# A minibinder on the surface of a ferredoxin

The surface that this binder covers belongs to a ferredoxin from the TACK group of archaea. It comprises a helix bearing nonpolar side chains, a following loop whose backbone is open to hydrogen bonding, and a neighbouring patch from much later in the chain. The binder is a 68-residue miniprotein.

Target sequence: MPYIYADPSRCTGCEICVLTCSFTYFKVLNPKKARLRVVRMEPAIDLVIACRNCEKAPCMEACPNEAIKRTSKGIIVIDEGRCDGCGRCIEACPLDAIHIPPNGRAPIKCVACGACVQACPVGCLKIAYSFEEAFEKRRNYAERLKEIVLNLRSGG

Starting binder sequence: QDHGFYIEITYEHGGRPMPLRAEVPSRDRRRHLRLAARFIAYRMRRELGRDLSVEEIFRRLLREVRQQ

Predicted starting complex, target first:
């Protein structure tokens, strides 16, 4: 299932991806109209929150109007014509990756379009297709940190 | 929201005006304007080769909001 992955070791928290997203879909610069967001985690780690298009999609199971469906490419989409704005999908998402934009009737979420990947000034974003690919990058980062700490303790 | 403002910033690219519209809510006004200023500075550098100060863009945006 395709989704936007951000390497937390490289993200600067600049939010250019957020404004790129809002401009792509709404033609305005408004972070509340973006389909992804950046959350600051202490100490000084910035995380990109975007829908993962989960295999088990709690948002689809929660929708009483069958407005939420999966495309052949594995992207979860919300049919605004069927959606009544009840917000059950928002409450069901374990990642808090779904929200109703200002003046919106239906929720929005990341659909892995890649516009943010092209815009990132430090190149920390990519479209990932499996948990193992994303997990490998996190593991490599952790191993590098361990080596740095061990070198410092050994008096290098 | 009821107290929000819309501003348009126009710059030229290839001799054509290119408007950028920002929505500036009453709450979080300064944060919203700073993000917009950063985005504009980045885009101007990437697309037009122009290095503009984020701070100068931010102050220009503040003046636009005051005129509304």
């Amino acid at each position: 299932m395709p989704y936007i992955y951000a390497d937390p070791s490289r993200c600067t928290g600049c939010e250019i991806c957020v404004l790129t997203c809002s401009f792509t879909y709404f033609k305005v610069l408004n972070p509340k109209k973006a389909r992804l967001r950046v959350v600051r985690m202490e100490p000084a780690i910035d995380l990109v929150i975007a829908c993962r298009n989960c295999e088990k999609a709690p948002c689809m199971e929660a929708c009483p109007n069958e407005a939420i469906k999966r495309t052949s490419k594995g992207i979860i989409v919300i049919d605004e014509g069927r959606c009544d704005g009840c917000g059950r999908c928002i409450e069901a998402c374990p990642l808090d990756a779904i929200h109703i934009p200002p003046n919106g009737r239906a929720p929005i979420k990341c659909v892995a379009c890649g516009a943010c990947v092209q815009a990132c000034p430090v190149g920390c974003l990519k479209i990932a297709y499996s948990f193992e690919e994303a997990f490998e990058k996190r593991r490599n980062y952790a191993e590098r940190l361990k080596e740095i700490v061990l070198n410092l303790r050994s008096g290098g | 929201q009821d107290h929000g403002f819309y501003i348009e910033i126009t710059y030229e690219h290839g001799g054509r005006p290119m408007p950028l519209r920002a929505e500036v809510p009453s709450r979080d006004r300064r944060r919203h304007l700073r993000l917009a200023a950063r985005f504009i500075a980045y885009r101007m550098r990437r697309e037009l080769g122009r290095d503009l100060s984020v701070e100068e863009i931010f102050r220009r945006l503040l003046r636009e909001v005051r005129q509304q």

The binder's second strand runs along the loop, where its R21 and E23 form backbone hydrogen bonds with target L29, while its L20 rests on target F23. The binder's first helix presents R31, H32, L35, R38, F39 and Y42 to a surface that includes target E15, L19, P31 and P121.

All structures and binding effects described here are computed estimates that await experimental testing. Each round makes one or two substitutions in the binder, starting from the best design so far.

## The helix face and the adjoining strand

In round 1, F39→T, in the first helix, likely makes the design a much looser binder than the starting one. The phenylalanine ring lies against target L19, T20 and L29, spanning the target's helix and loop. With threonine, the binder has no reliably modelled position on the target. A short, partly polar side chain probably cannot cover the same nonpolar patch, and F39 stays.

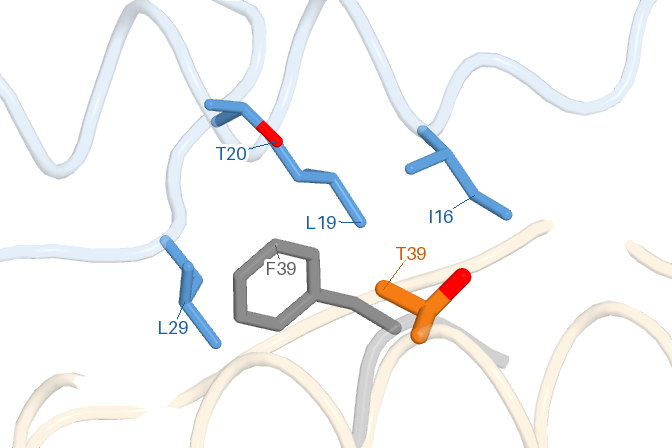
Binder F39→T, with the old side chain in gray, the new one in orange, and target I16, L19, T20 and L29 in blue. Dashes in these pictures mark polar contacts in a single prediction; the text follows the consensus of the predictions, so the two can differ.

Round 2 combines E23→R in the second strand with R31→Y in the helix, which makes the predicted interaction far weaker. Binder E23 originally hydrogen-bonds to target N30 and forms a salt bridge with target K33, while binder R31 pairs with target E15. The variant's placement is uncertain. Removing both charge pairs and bringing an arginine near a lysine could explain the loss, but neither substitution can be blamed alone. Both are discarded.

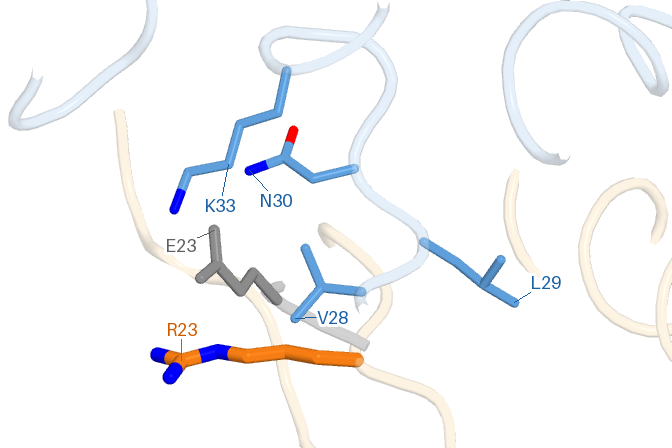
Binder E23→R beside target V28, L29, N30 and K33.

Round 3 compares F39→L with the starting design, and the computed outcome is strongly negative for binding. No dependable arrangement replaces the ring's contacts with target L19, T20 and L29. Since leucine is also nonpolar, the result suggests that this site needs the reach or flat face of the ring as well as its hydrophobicity. Phenylalanine is retained.

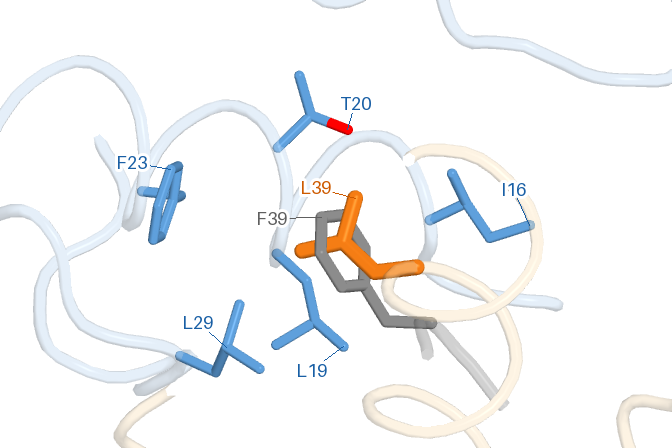
Binder F39→L among target I16, L19, T20, F23 and L29.

Under A22→E in the strand and H32→G in the helix, the substitutions of round 4, predicted affinity falls steeply. Binder A22 only grazes target L29, and binder H32 leans on target P31; the variant cannot be placed with any certainty. Glutamate brings charge close to a leucine, while glycine removes a packing side chain and tends to destabilize helices. Either could be responsible, and neither is kept.

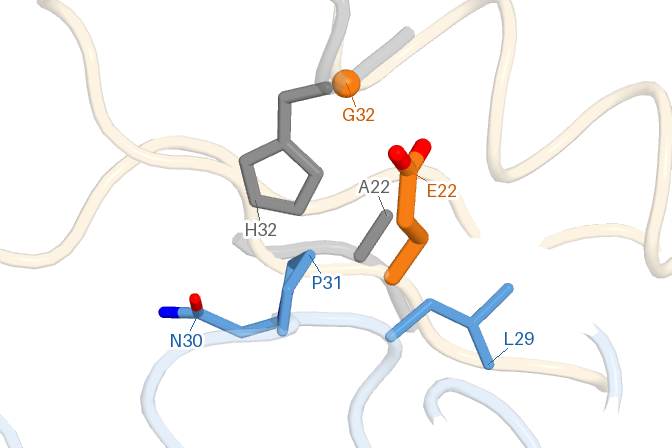
Binder H32→G and A22→E near target L29, N30 and P31.

## Along the target's loop

Round 5 pairs E23→L with D28→N, in a binder loop, and the variant is predicted to be about affinity-neutral. Binder L23 keeps the backbone hydrogen bond to target L29 and still touches N30, but gives up the hydrogen bond to N30, the salt bridge to K33 and the packing against V28. Binder position 28 loses its faint contact with target K32.

Elsewhere, binder D2 and Y6 gain hydrogen bonds to target N30, Y6 meets target V28, and binder R38 leaves target C14. These gains may offset the losses, so the glutamate appears replaceable in this setting. The starting design remains the best so far.

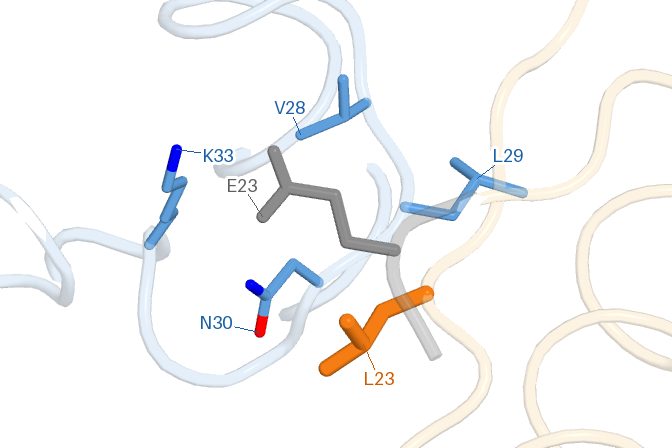
Binder E23→L alongside target V28, L29, N30 and K33.

Introduced in round 6, E23→A and D28→P produce a large loss in predicted binding. Alanine cannot make the glutamate's polar contacts with target N30 and K33, and no trustworthy model of the complex emerges. Round 5 tolerates losing those same bonds, so the cause may be alanine's smaller surface, proline's restriction of the binder loop, or both. The pair is dropped.

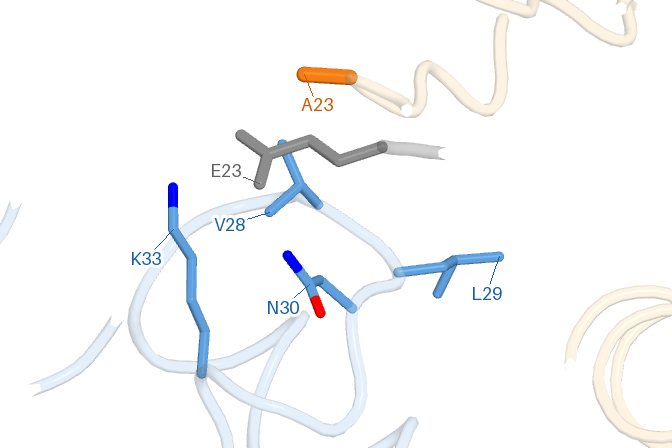
Binder E23→A, superimposed on the earlier design's pose, with target V28, L29, N30 and K33.

In round 7, Y6→H in the first strand and F39→K in the helix likely make the binder much looser. Binder Y6 has no consistent target contact in the starting design, whereas F39 covers target L19, T20 and L29. The variant finds no well-defined position and is set aside. Burying a charge in place of the ring is a plausible cause, in line with rounds 1 and 3, although a contribution from position 6 cannot be excluded.

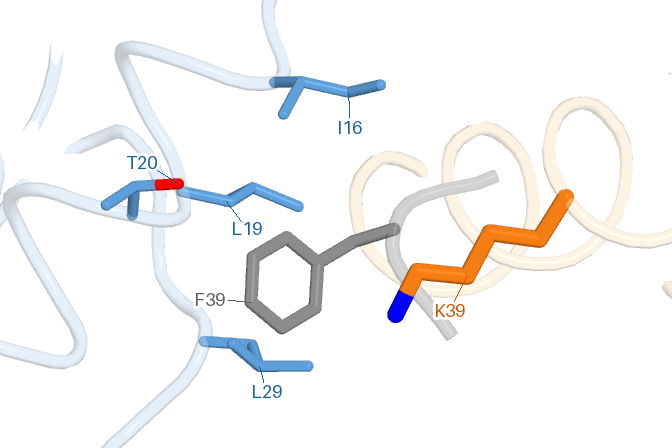
Binder F39→K, overlaid on the earlier design's pose, with target I16, L19, T20 and L29.

Round 8 brings R21→K to the strand and H32→F to the helix, making the predicted interaction stronger. Binder K21 preserves the backbone hydrogen bond to target L29, though it loses arginine's packing against V28. Binder F32 reaches both target P31 and L29, where histidine meets only P31.

Binder D2 also gains a salt bridge to target K32, binder L35 reaches target L19, and binder R46 hydrogen-bonds to the backbone of target Q118, while binder R38 stops packing against target C14. Fuller nonpolar coverage by F32 is a reasonable explanation, but the two substitutions are not tested apart. Both enter the new best design so far.

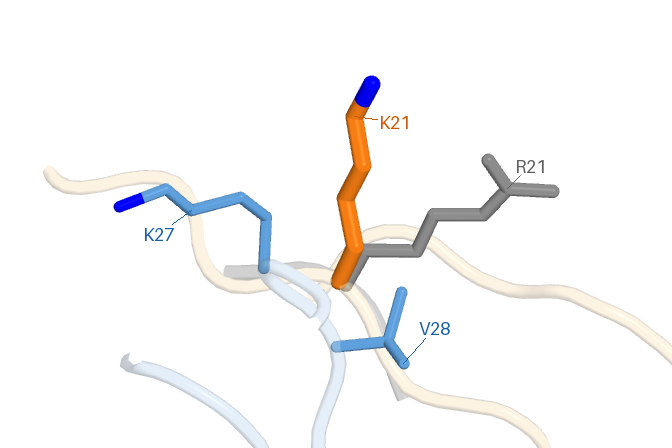
Binder R21→K next to target K27 and V28.

## Around target L29 and Q118

Round 9 sets A22→L against that design, and the computed outcome is positive for binding. Where alanine only brushes target L29, leucine packs against it. The longer nonpolar side chain probably fills spare room beside a residue already contacted by binder F32 and F39. Although the salt bridge from binder D2 to target K32 disappears, L22 is carried forward.

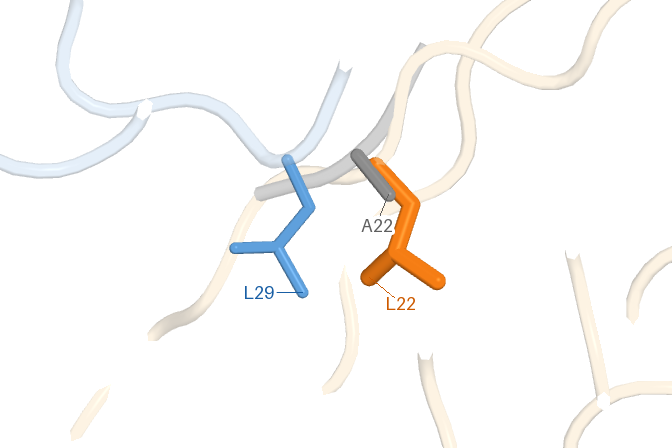
Binder A22→L beside target L29.

Under R46→F, further along the helix, the expected affinity moves downward in round 10. The arginine donates a hydrogen bond to the backbone of target Q118. Phenylalanine has no side-chain donor and finds no lasting contact of its own, which suggests that this site rewards polar reach more than nonpolar bulk. R46 stays.

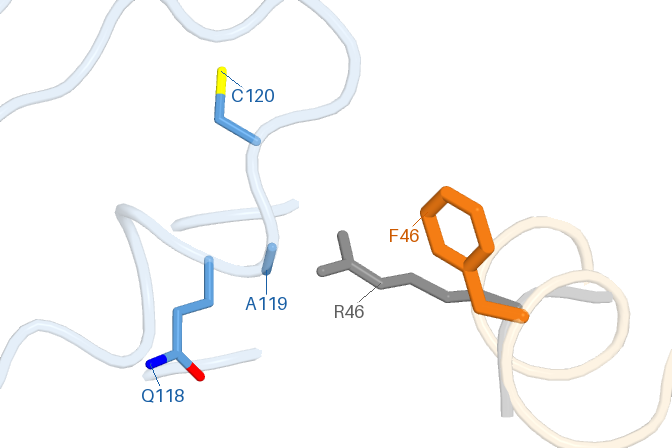
Binder R46→F near target Q118, A119 and C120.

Round 11 makes L22→Y, and the prediction classes it as strongly affinity-reducing. Leucine fits against target L29, but with tyrosine the binder's position becomes unclear. The space that accepts a leucine may be too small for a rigid ring, or poorly suited to its hydroxyl group. The design keeps L22.

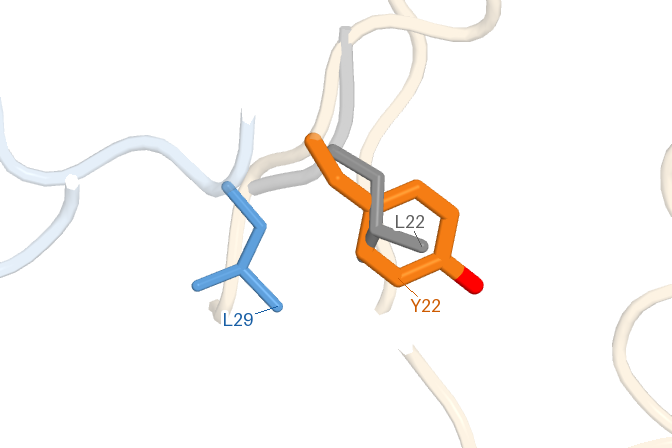
Binder L22→Y with target L29.

In round 12, L22→Q and R31→E together produce a large loss in computed binding. Glutamine puts a polar amide where leucine meets target L29, and glutamate turns the salt bridge with target E15 into a potential repulsion. Both are chemically unfavorable, but they come together and yield no reliable complex, so their shares of the loss are unknown. Neither is adopted.

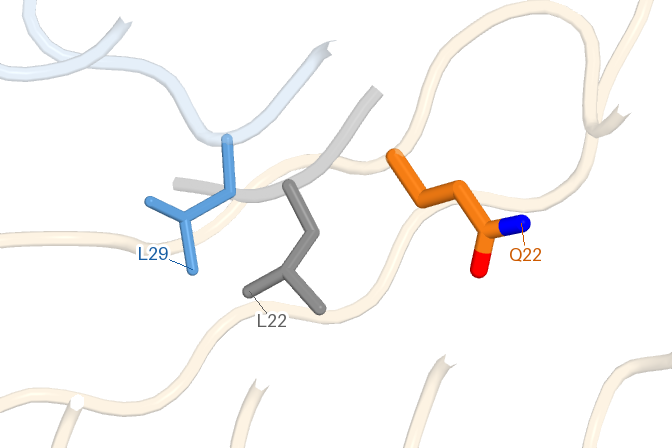
Binder L22→Q next to target L29.

## The flanking contacts and the target's helix

In round 13, E23→S in the strand and Y42→R in the helix likely make the binder much looser than the best design so far. Binder S23 retains the hydrogen bonds to target L29 and N30 but loses contact with V28 and K33. Binder R42 still hydrogen-bonds to the backbone of target A119 and touches P121, yet lacks tyrosine's packing against I16 and A119.

A new contact between binder F39 and target F23 does not compensate. Because the hydrogen bonds survive, the lost packing or salt bridge is the likelier cause, with neither substitution isolated. E23 and Y42 remain.

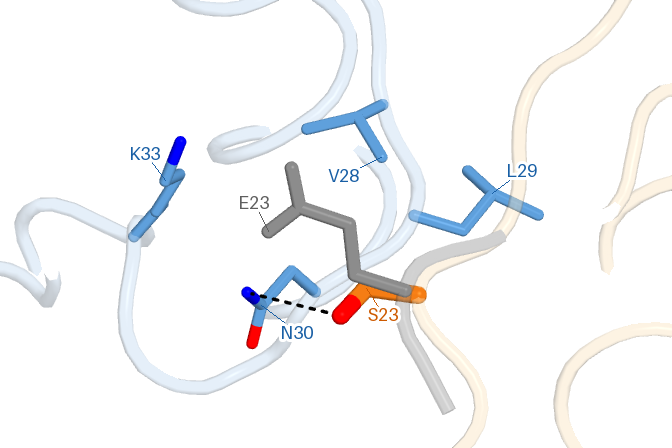
Binder E23→S beside target V28, L29, N30 and K33.

Round 14, R46→K, leaves the predicted interaction neither clearly stronger nor weaker. Lysine makes the same hydrogen bond to the backbone of target Q118 as arginine does. Read with round 10, this suggests that either long, positively charged donor serves here. The best design so far keeps its arginine.

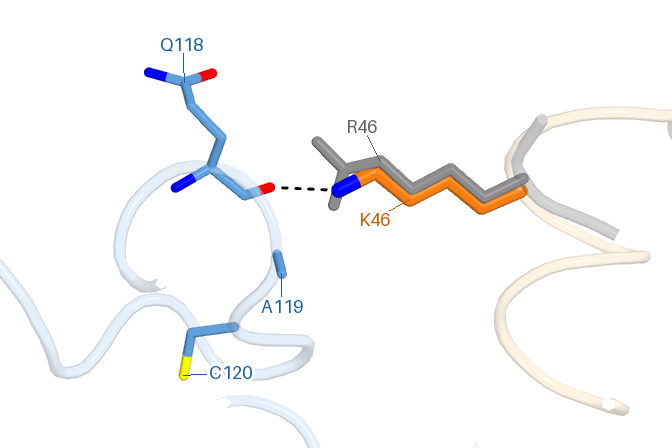
Binder R46→K with target Q118, A119 and C120.

For L20→E, the strand substitution of round 15, the computed outcome is negative for binding. In the best design so far, this leucine lies against target F23 and L29, and glutamate scarcely engages either. Binder Y6 gains a hydrogen bond to target K33 and binder I40 meets target L29, but these apparently cannot make up for a carboxylate facing nonpolar side chains. The substitution is not kept.

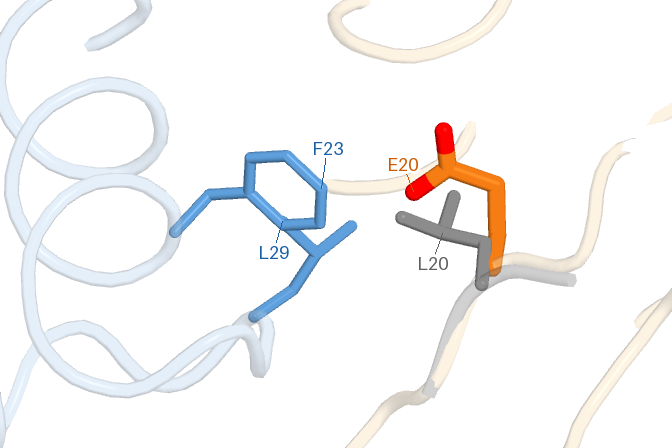
Binder L20→E near target F23 and L29.

Under L20→F in the strand and L35→W in the helix, the modelled affinity moves upward in round 16. Binder F20 keeps the contact with target F23 and gives up L29. Binder W35 extends leucine's packing against target E15 and L19 to V18 and P31, and adds a hydrogen bond to the E15 backbone. Tryptophan plausibly suits this site because it combines a broad ring with an NH donor.

Binder F39 now also reaches target I16 and F23, and binder I40 meets target L29, while the salt bridge from binder R31 to target E15 is lost. The gain belongs to the pair, and both substitutions are kept.

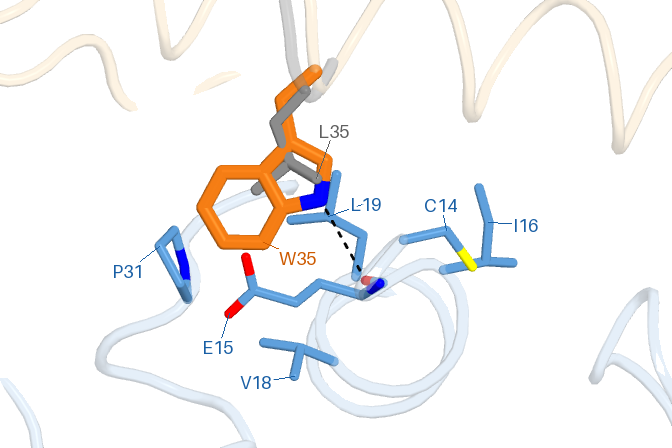
Binder L35→W among target C14, E15, I16, V18, L19 and P31.

## The interface as a whole

The best design overall is that of round 16, carrying L20→F, R21→K, A22→L, H32→F and L35→W. It is predicted to bind far better than the starting design, and its interface is modelled with confidence.

Final binder sequence: QDHGFYIEITYEHGGRPMPFKLEVPSRDRRRFLRWAARFIAYRMRRELGRDLSVEEIFRRLLREVRQQ

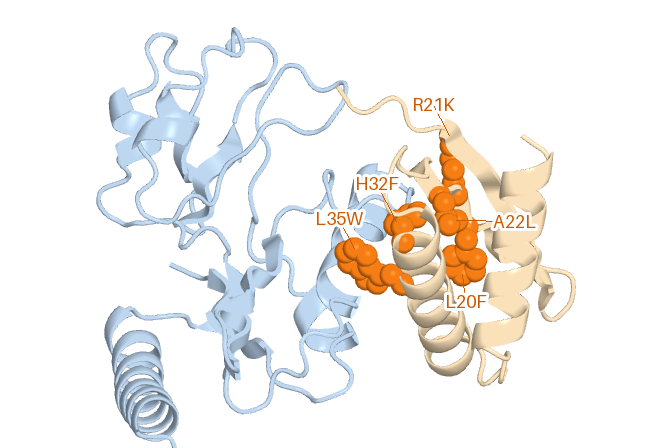
The whole final complex, with the target in pale blue, the binder in pale orange, and side chains that differ from the start as orange spheres.

The predictions favor a binder that pairs its strand backbone with target L29 and covers target L19, F23, L29 and P31 with well-fitted nonpolar side chains. On the binder, the clearest preferences are phenylalanine at 39 and leucine at 22. Aromatic residues at 20, 32 and 35 are also favored, although each is supported only as part of a pair.

Around this core, the favored binder has a long donor, arginine or lysine, at 46, and keeps Y42 against target I16, A119 and P121. Binder E23 complements target N30 and K33, though leucine is tolerated there in one pairing. The predictions argue against charged or polar side chains at binder positions 20, 22 and 39, against a smaller residue at 39, and against one as bulky as tyrosine at 22.